A minibinder against a Microctonus COMM domain-containing protein

The target was a COMM domain-containing protein from Microctonus.

Target sequence: MEMSKINFLLDKDEIRDLLNDFFYSCINEICGCKGPTYQQFIKIGWNEDEYNDIRTLICNLFTNPTLLYLDKTKLPQEFLEFSENIQVQMFDCLKEKQKYLVNALMKKYSQKNIQTLIDFDWRLKVILGSSEVASLREPLLQLDLRVMENEAENIVDLELNKNELDHLIKVLEAAI

Starting binder sequence: MSAAPINAPFLEFFLGFLIVALKSEDPEERRENLELARQAIEFIEQDLERNGGGSSPQAREFAEALREVLEELEAEEAAQ

Predicted complex (target, then binder):
Amino acid sequence: MEMSKINFLLDKDEIRDLLNDFFYSCINEICGCKGPTYQQFIKIGWNEDEYNDIRTLICNLFTNPTLLYLDKTKLPQEFLEFSENIQVQMFDCLKEKQKYLVNALMKKYSQKNIQTLIDFDWRLKVILGSSEVASLREPLLQLDLRVMENEAENIVDLELNKNELDHLIKVLEAAI
Amino acid sequence: MSAAPINAPFLEFFLGFLIVALKSEDPEERRENLELARQAIEFIEQDLERNGGGSSPQAREFAEALREVLEELEAEEAAQ
């Protein structure tokens, strides 16, 4: 289903409150409670196939770990393809329910799909001061964690300042 | 030396929330992310206890170190 059609269906003032209720119902389903039904939200103006496609898209998006940090500098492309009004609605819902969504995902991961930390790498960056303010120089570390999940290697990328890094490295080196 | 057998998704969440808390200029955002980091470390600790008979001492020491970092940051936030 094309994103332009989704934005046309959902970016309407008359259904804004109903769309919020739909987002919260999707979050409830992710957290193990009763989810939405097509009949409950028929007034949004979608047919059942559109409802199912959109519900699947939203539920997948709301369980994306990258989105759940709510870091506006690292928003996934799938989130950015929604219209700005819908993005604000989703972000507000996610911000309110972030703790519950994260808890639900951690419960899902708690049993079998254990990645283990096998290595880590890191790079130092320097953030140069802006021309609009007094010169600011702040080291920024990019930390790459190599993890093994089901025999597949993945990289997790993190950014730390100097103090955060020095503290974290001392902690990690003492544990190793 | 062996790798620490810590659940990687939990560690990723912990570090990610901790980093947002370290970088944010908004006190409410810092506190919210410290609370989320605390939630993640609790899952790490529960996972290690569930595997307690087979857990490595290195993994437990690492988890304790992570909690110590979190507690230091929570104390600094509370002092503001």
């Amino acid at each position: 289903m094309e994103m332009s059609k989704i934005n046309f269906l959902l970016d309407k003032d008359e259904i804004r409150d109903l769309l919020n209720d739909f987002f919260y119902s999707c979050i409830n389903e992710i957290c193990g409670c009763k989810g939405p039904t097509y009949q409950q939200f028929i007034k949004i103006g979608w047919n059942e196939d559109e409802y199912n496609d959109i519900r699947t898209l939203i539920c997948n998006l709301f369980t994306n770990p990258t989105l759940l940090y709510l870091d506006k500098t690292k928003l996934p492309q799938e989130f950015l393809e929604f219209s700005e009004n819908i993005q604000v609605q989703m972000f507000d819902c996610l911000k309110e329910k972030q703790k519950y969504l994260v808890n639900a995902l951690m419960k899902k991961y708690s049993q079998k799909n254990i990645q283990t930390l096998i290595d880590f790498d890191w790079r130092l960056k320097v953030i140069l001061g802006s021309s609009e303010v007094a010169s600011l120089r702040e080291p920024l570390l990019q930390l790459d964690l190599r993890v093994m999940e089901n025999e597949a290697e993945n990289i997790v990328d993190l950014e730390l300042n100097k103090n955060e890094l020095d503290h974290l490295i001392k902690v990690l080196e003492a544990a190793i | 030396m062996s790798a620490a057998p810590i659940n990687a998704p939990f560690l990723e969440f912990f570090l990610g929330f901790l980093i947002v808390a370290l970088k944010s200029e908004d006190p409410e955002e810092r506190r919210e992310n410290l609370e989320l980091a605390r939630q993640a470390i609790e899952f790490i600790e529960q996972d290690l206890e569930r595997n307690g008979g087979g857990s490595s001492p290195q993994a437990r020491e690492f988890a304790e170190a992570l909690r110590e970092v979190l507690e230091e940051l929570e104390a600094e936030e509370a002092a503001q």

Nothing here rests on binding measurements; every structure and every effect is a computed prediction.

The first candidate carried the binder mutations L15→N and D47→K and was predicted to destabilize the complex. In the binder's first helix, L15 had rested against target L158 and L168, whereas D47, in the second, had no steady partner. A polar amide is a poor match for two leucines, which suggested L15→N as the cause, but no reliable pose emerged to check this against. The starting design remained the incumbent.

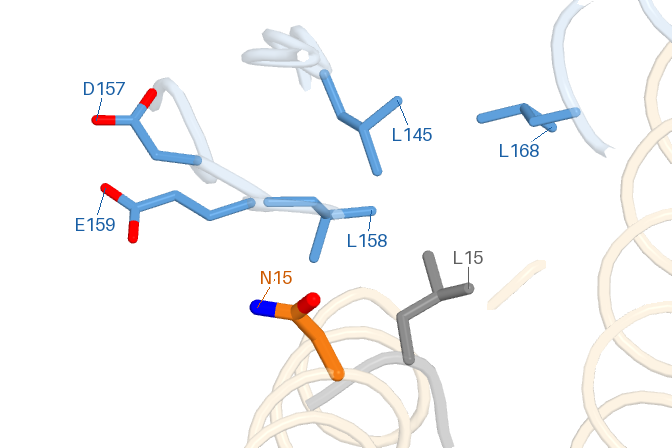
L15→N near target L158 and L168, with the old side chain gray, the new one orange and target residues blue. Throughout, dashed lines are the polar contacts of just the one model drawn; the text goes by what most predictions agree on, which may be fewer bonds.

A8→L and E12→M, both in the first helix, were together predicted to stabilize the complex. The binder shifted, and position 8 exchanged its backbone hydrogen bond to target Q115 and its packing on Q115 and V147 for contact with T116. Position 12 kept its backbone bond to target Y69 but moved from V156 to E173 and I176. Replacing a charge with a flexible hydrophobic side chain may have suited these largely nonpolar surroundings. Both mutations passed into the new incumbent.

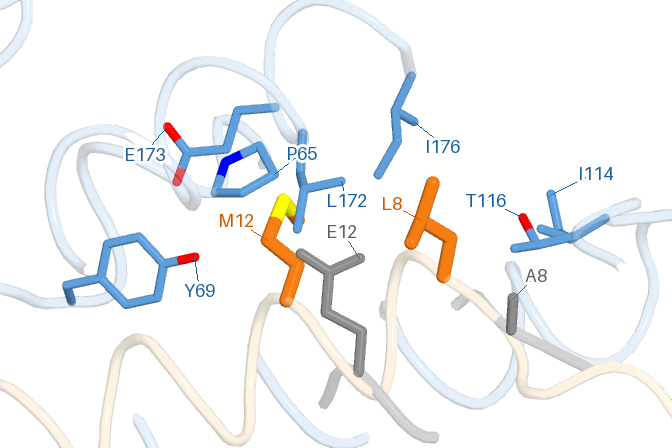
E12→M and A8→L with target Y69, T116, E173 and I176.

Combining F13→L, K23→E, F43→I and L73→P was predicted to destabilize the complex severely, and the model could not place the binder with confidence. Binder F13 had lain among target P65, Y69, L105 and M106, and F43 against M106 and K107. Both rings were lost, the charge that had paired with target D71 was reversed, and a proline entered the third helix. Any of these could have done the damage.

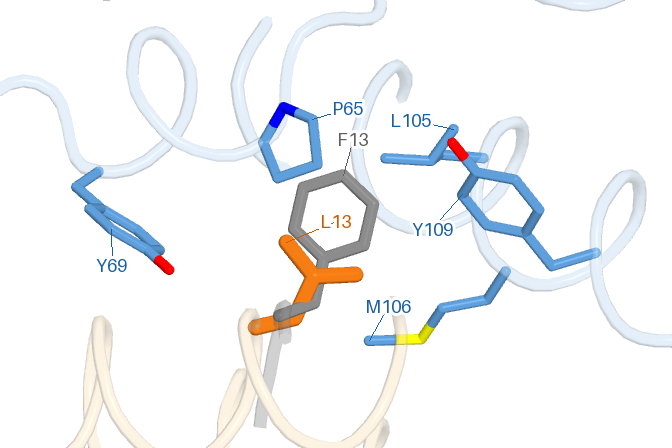
F13→L among target P65, Y69, L105, M106 and Y109.

A large destabilization was predicted for F17→L, I19→K, R30→Y and A65→W, which gave no dependable pose. Binder F17 had contacted target Y69 and V102, I19 had met L165, D166 and I169, and A65 had sat against W122. Removing R30 from beside target R137 might have relieved repulsion, but any benefit was perhaps outweighed by a charge at position 19 or bulk at position 65.

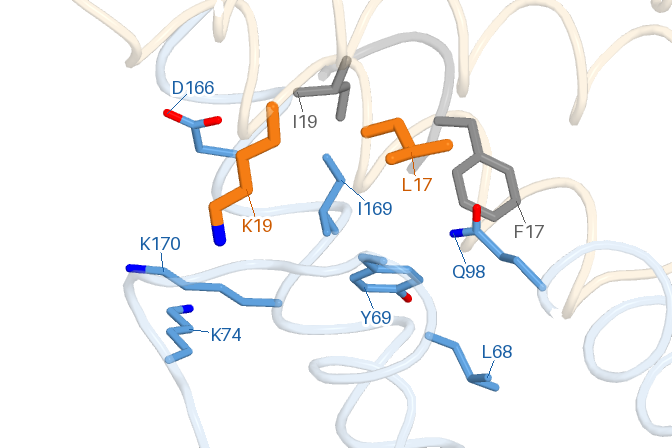
I19→K and F17→L with target Y69, Q98, D166 and I169.

The candidate with P9→I, M12→V, L36→Y and F43→T was also predicted to destabilize the complex. All these binder positions had been in contact: P9 with target Y109, I114 and I176, M12 with E173 and I176, L36 with Q98 and K99, and F43 with M106 and K107. Shortening residues 12 and 43 plausibly cost packing, though the pose was too uncertain to tell.

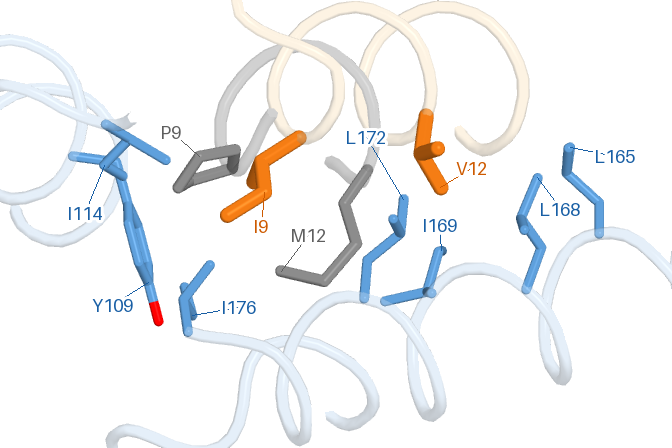
M12→V and P9→I near target Y109, I114, L172 and I176.

With A4→M and E61→R, predicted stability was essentially unchanged. Neither binder position had held a steady contact before. M4 now made a backbone hydrogen bond with target L117, while R61 found no partner in the third helix's surroundings. The new bond apparently was not enough, and the incumbent stayed.

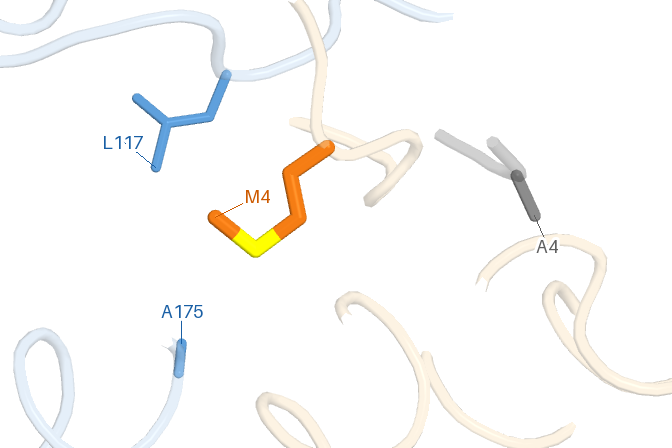
A4→M near target L117 and A175, with the old binder laid onto the new pose.

The same two mutations, joined by A3→P and V69→E, were predicted to stabilize the complex. The binder moved again. M4 now packed against target L117 and A175 as well as making its backbone bond, P3 grazed T116 and L117, and R61 still lacked a steady partner. In the third helix, V69 had touched target L124; E69 instead formed a salt bridge with K170 and a hydrogen bond to H167, and lay against V171.

Comparison with the previous candidate pointed to A3→P, V69→E or their interplay with the other two. The glutamate offered the clearer explanation, since it complemented a basic patch on the target, although proline may have stiffened the binder's N-terminus. All four mutations were carried forward.

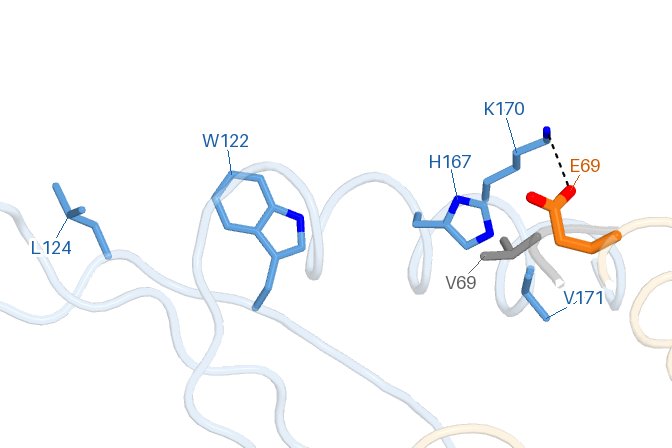
V69→E with target L124, H167, K170 and V171.

F10→Q with A40→I was predicted to stabilize the complex greatly. Binder F10 had lain against target M106, Y109 and S110. Glutamine kept the packing on M106 and Y109 and added hydrogen bonds to S110 and the M106 backbone, which a phenyl ring cannot make. In the second helix, A40 had reached only target M106, whereas isoleucine also reached V102. The pair seemed to supply polar and hydrophobic partners where each was useful, though their shares could not be separated. This became the incumbent.

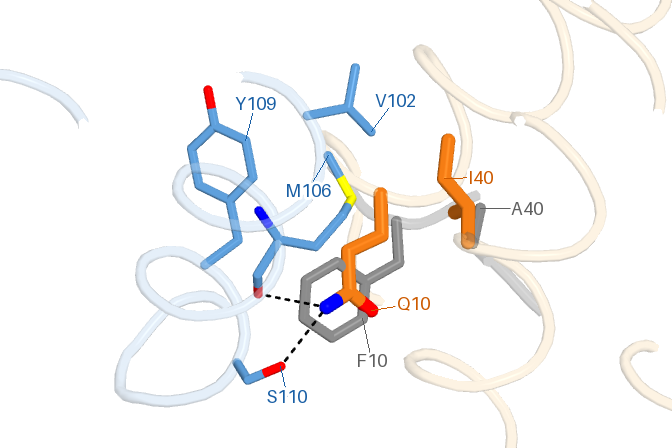
F10→Q and A40→I with target V102, M106, Y109 and S110.

For R61→V and L73→Y, both in the third helix, the prediction was a strong destabilization. In the incumbent, binder R61 had come to hydrogen-bond with the target's A175 backbone, which a valine side chain cannot do. L73 had only brushed target H167, and tyrosine made no lasting contact. The first helix also lost packing on target Q115, V156 and L160, so the effect seemed to extend well beyond the mutated sites.

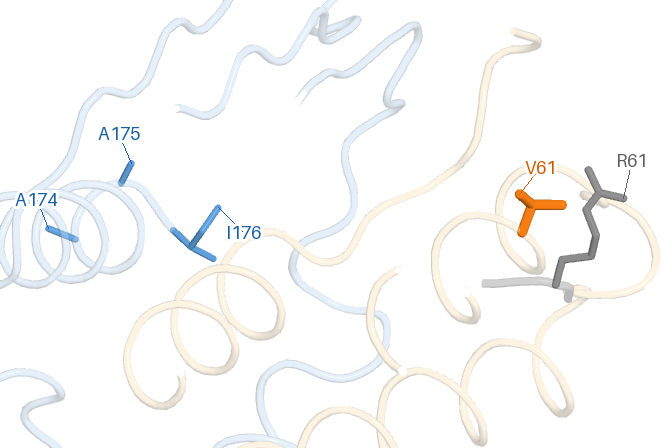
R61→V beside target A174, A175 and I176.

L36→Y and E72→M were predicted to destabilize the complex. Binder L36 had packed on target Q98, K99 and V102. Tyrosine lost V102 and hydrogen-bonded to the K99 backbone, while binder Q39 lost its own bond to that backbone. Methionine at position 72 gave up the salt bridge to target K170 for only glancing contact. A lost charge pair and poorer packing were both plausible causes.

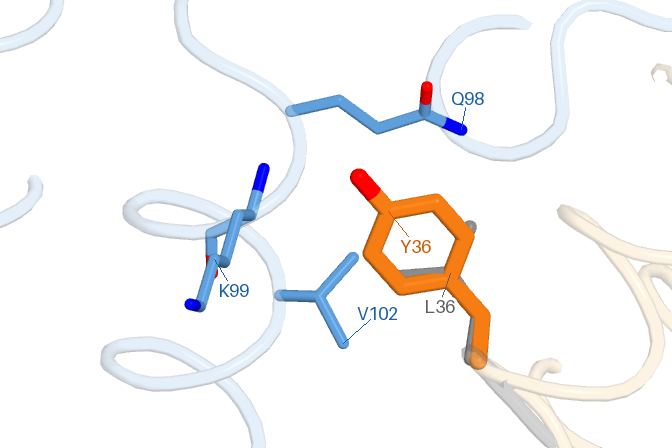
L36→Y against target Q98, K99 and V102.

Predicted stability fell sharply with P3→E, N7→I, M12→L and L15→K. Binder E3 had no steady contact, and I7 touched target Y109 but lacked asparagine's hydrogen bonds to the Y109 and N113 backbones. Leucine at position 12 lost methionine's packing on target V156 and L158. K15 left target L168 for H167 and V171, consistent with the earlier hint that position 15 needed a hydrophobic residue. Binder I6 also lost its backbone pairing with target Q115.

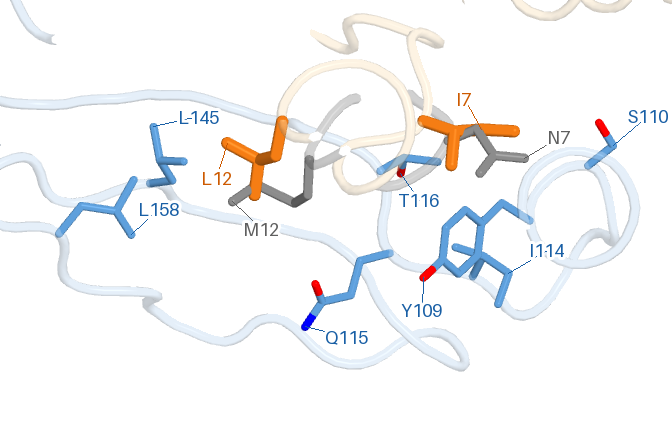
N7→I and M12→L with target Y109, Q115 and L158.

The set F13→H, R61→A, L66→K and E72→G was predicted to destabilize the complex heavily. Histidine kept most of binder F13's neighbors, losing target L68 and gaining hydrogen bonds to Y69 and Y109. In the third helix, however, the mutated positions lost their respective holds on target A175, V171 and K170, and the binder shifted. The new bonds evidently did not compensate, though histidine itself could not be singled out.

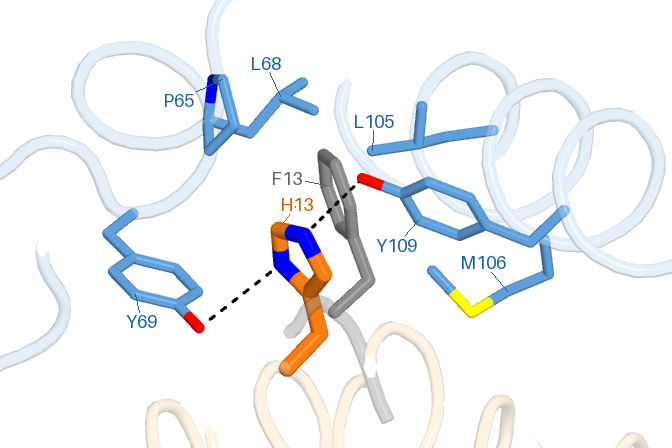
F13→H among target P65, L68, Y69, L105, M106 and Y109.

I6→F, L8→S, Q39→K and Q58→E likewise brought a large predicted destabilization. Binder F6 kept the backbone pairing with target Q115 but lost isoleucine's packing on Q115 and L117. S8 hydrogen-bonded to Q115 without reaching target V147, as L8 had. K39 lost the bond to the target's K99 backbone, and position 58 lost a marginal contact with A175. Thinner hydrophobic packing along the target's strands was one likely contributor.

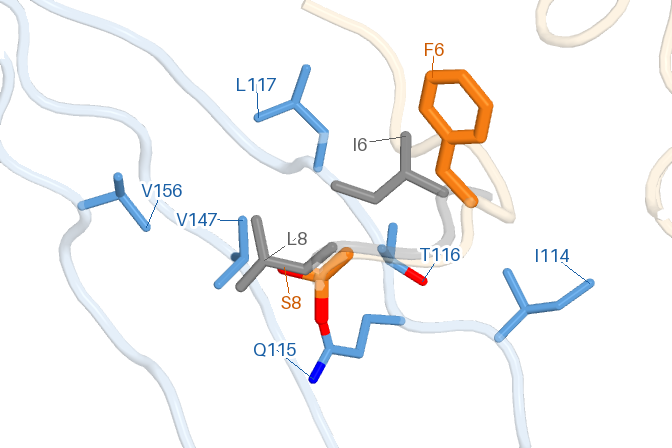
I6→F and L8→S with target Q115, L117 and V147.

Introducing L36→V and A65→F was predicted to leave the complex much less stable. The shorter V36 retained target Q98 and V102 but lost K99. Binder A65 had nestled against target V171, yet phenylalanine made no steady contact. The binder shifted and its N-terminus lost contacts with target L117 and F120. As with the earlier tryptophan, position 65 may have lacked room for a ring.

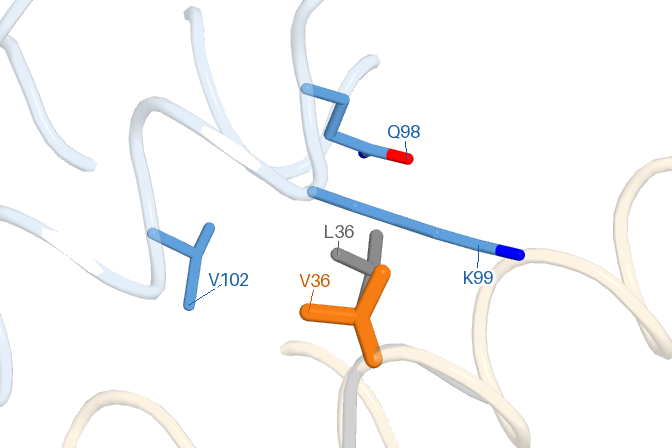
L36→V near target Q98, K99 and V102, with the old binder laid onto the new pose.

I19→Y and F43→W were predicted to destabilize the complex markedly. Binder Y19 kept target L160, exchanged E164 for L158 and E159, and hydrogen-bonded to the E159 backbone. W43 retained phenylalanine's contacts with target N103, M106 and K107, adding S110 and a hydrogen bond to N103. These local gains did not explain the result. However, binder M4 and I6 lost their backbone pairing with the target, suggesting that the larger rings were accommodated at a cost elsewhere.

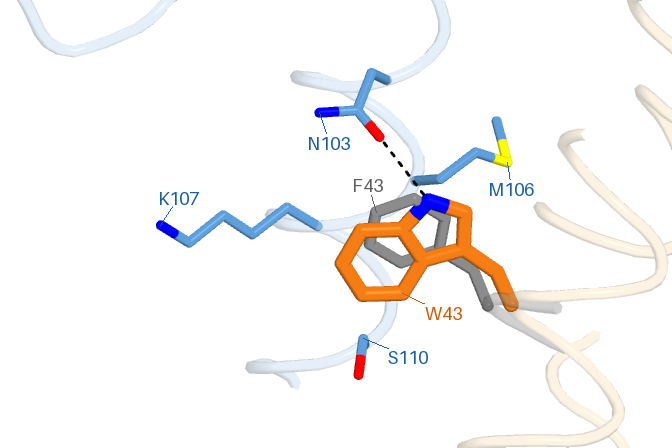
F43→W with target N103, M106, K107 and S110.

The best design overall was therefore the incumbent established by F10→Q and A40→I, which also carried A3→P, A4→M, A8→L, E12→M, E61→R and V69→E. Its interface was modelled with confidence, and its complex was predicted to be far more stable than the starting one.

Final binder sequence: MSPMPINLPQLMFFLGFLIVALKSEDPEERRENLELARQIIEFIEQDLERNGGGSSPQARRFAEALREELEELEAEEAAQ

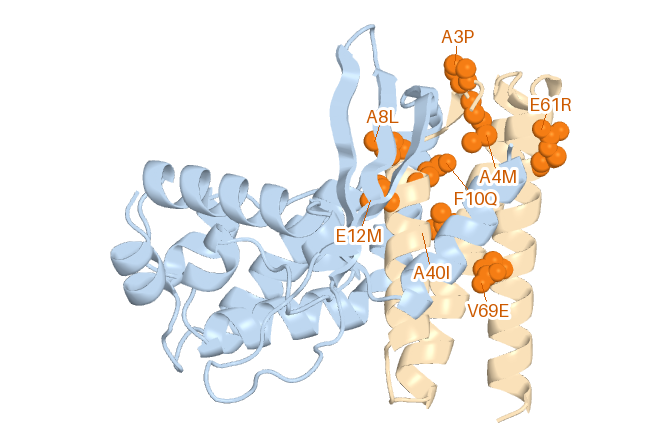
The whole final complex, with the target pale blue, the binder pale orange and side chains that differ from the start as orange spheres.

Against this target, the predictions favored a short N-terminal strand, with binder M4 and I6 pairing to target L117 and Q115, and a hydrophobic first helix. There, binder L8, M12, L15 and I19 covered target V147, V156, L158, L168 and L160, while F13 sat among P65, L68, Y69, L105, M106 and Y109. In the second helix, aliphatic residues at binder positions 36 and 40 and phenylalanine at 43 suited the target helix from Q98 to K107. In the third, binder F62, a small A65 and L66 gathered around target V171.

Polar side chains were favored where they had specific partners: amides at binder positions 7, 10 and 39, arginine at 61 reaching the target's A175 backbone, and glutamates at 69 and 72 facing target K170. The predictions argued against polar residues at binder position 15, replacing F13 or M12, and bulkier rings at 19, 36, 43 or 65, although each was tried only alongside other mutations. Above all, new local contacts did not pay off in candidates that lost the strand pairing.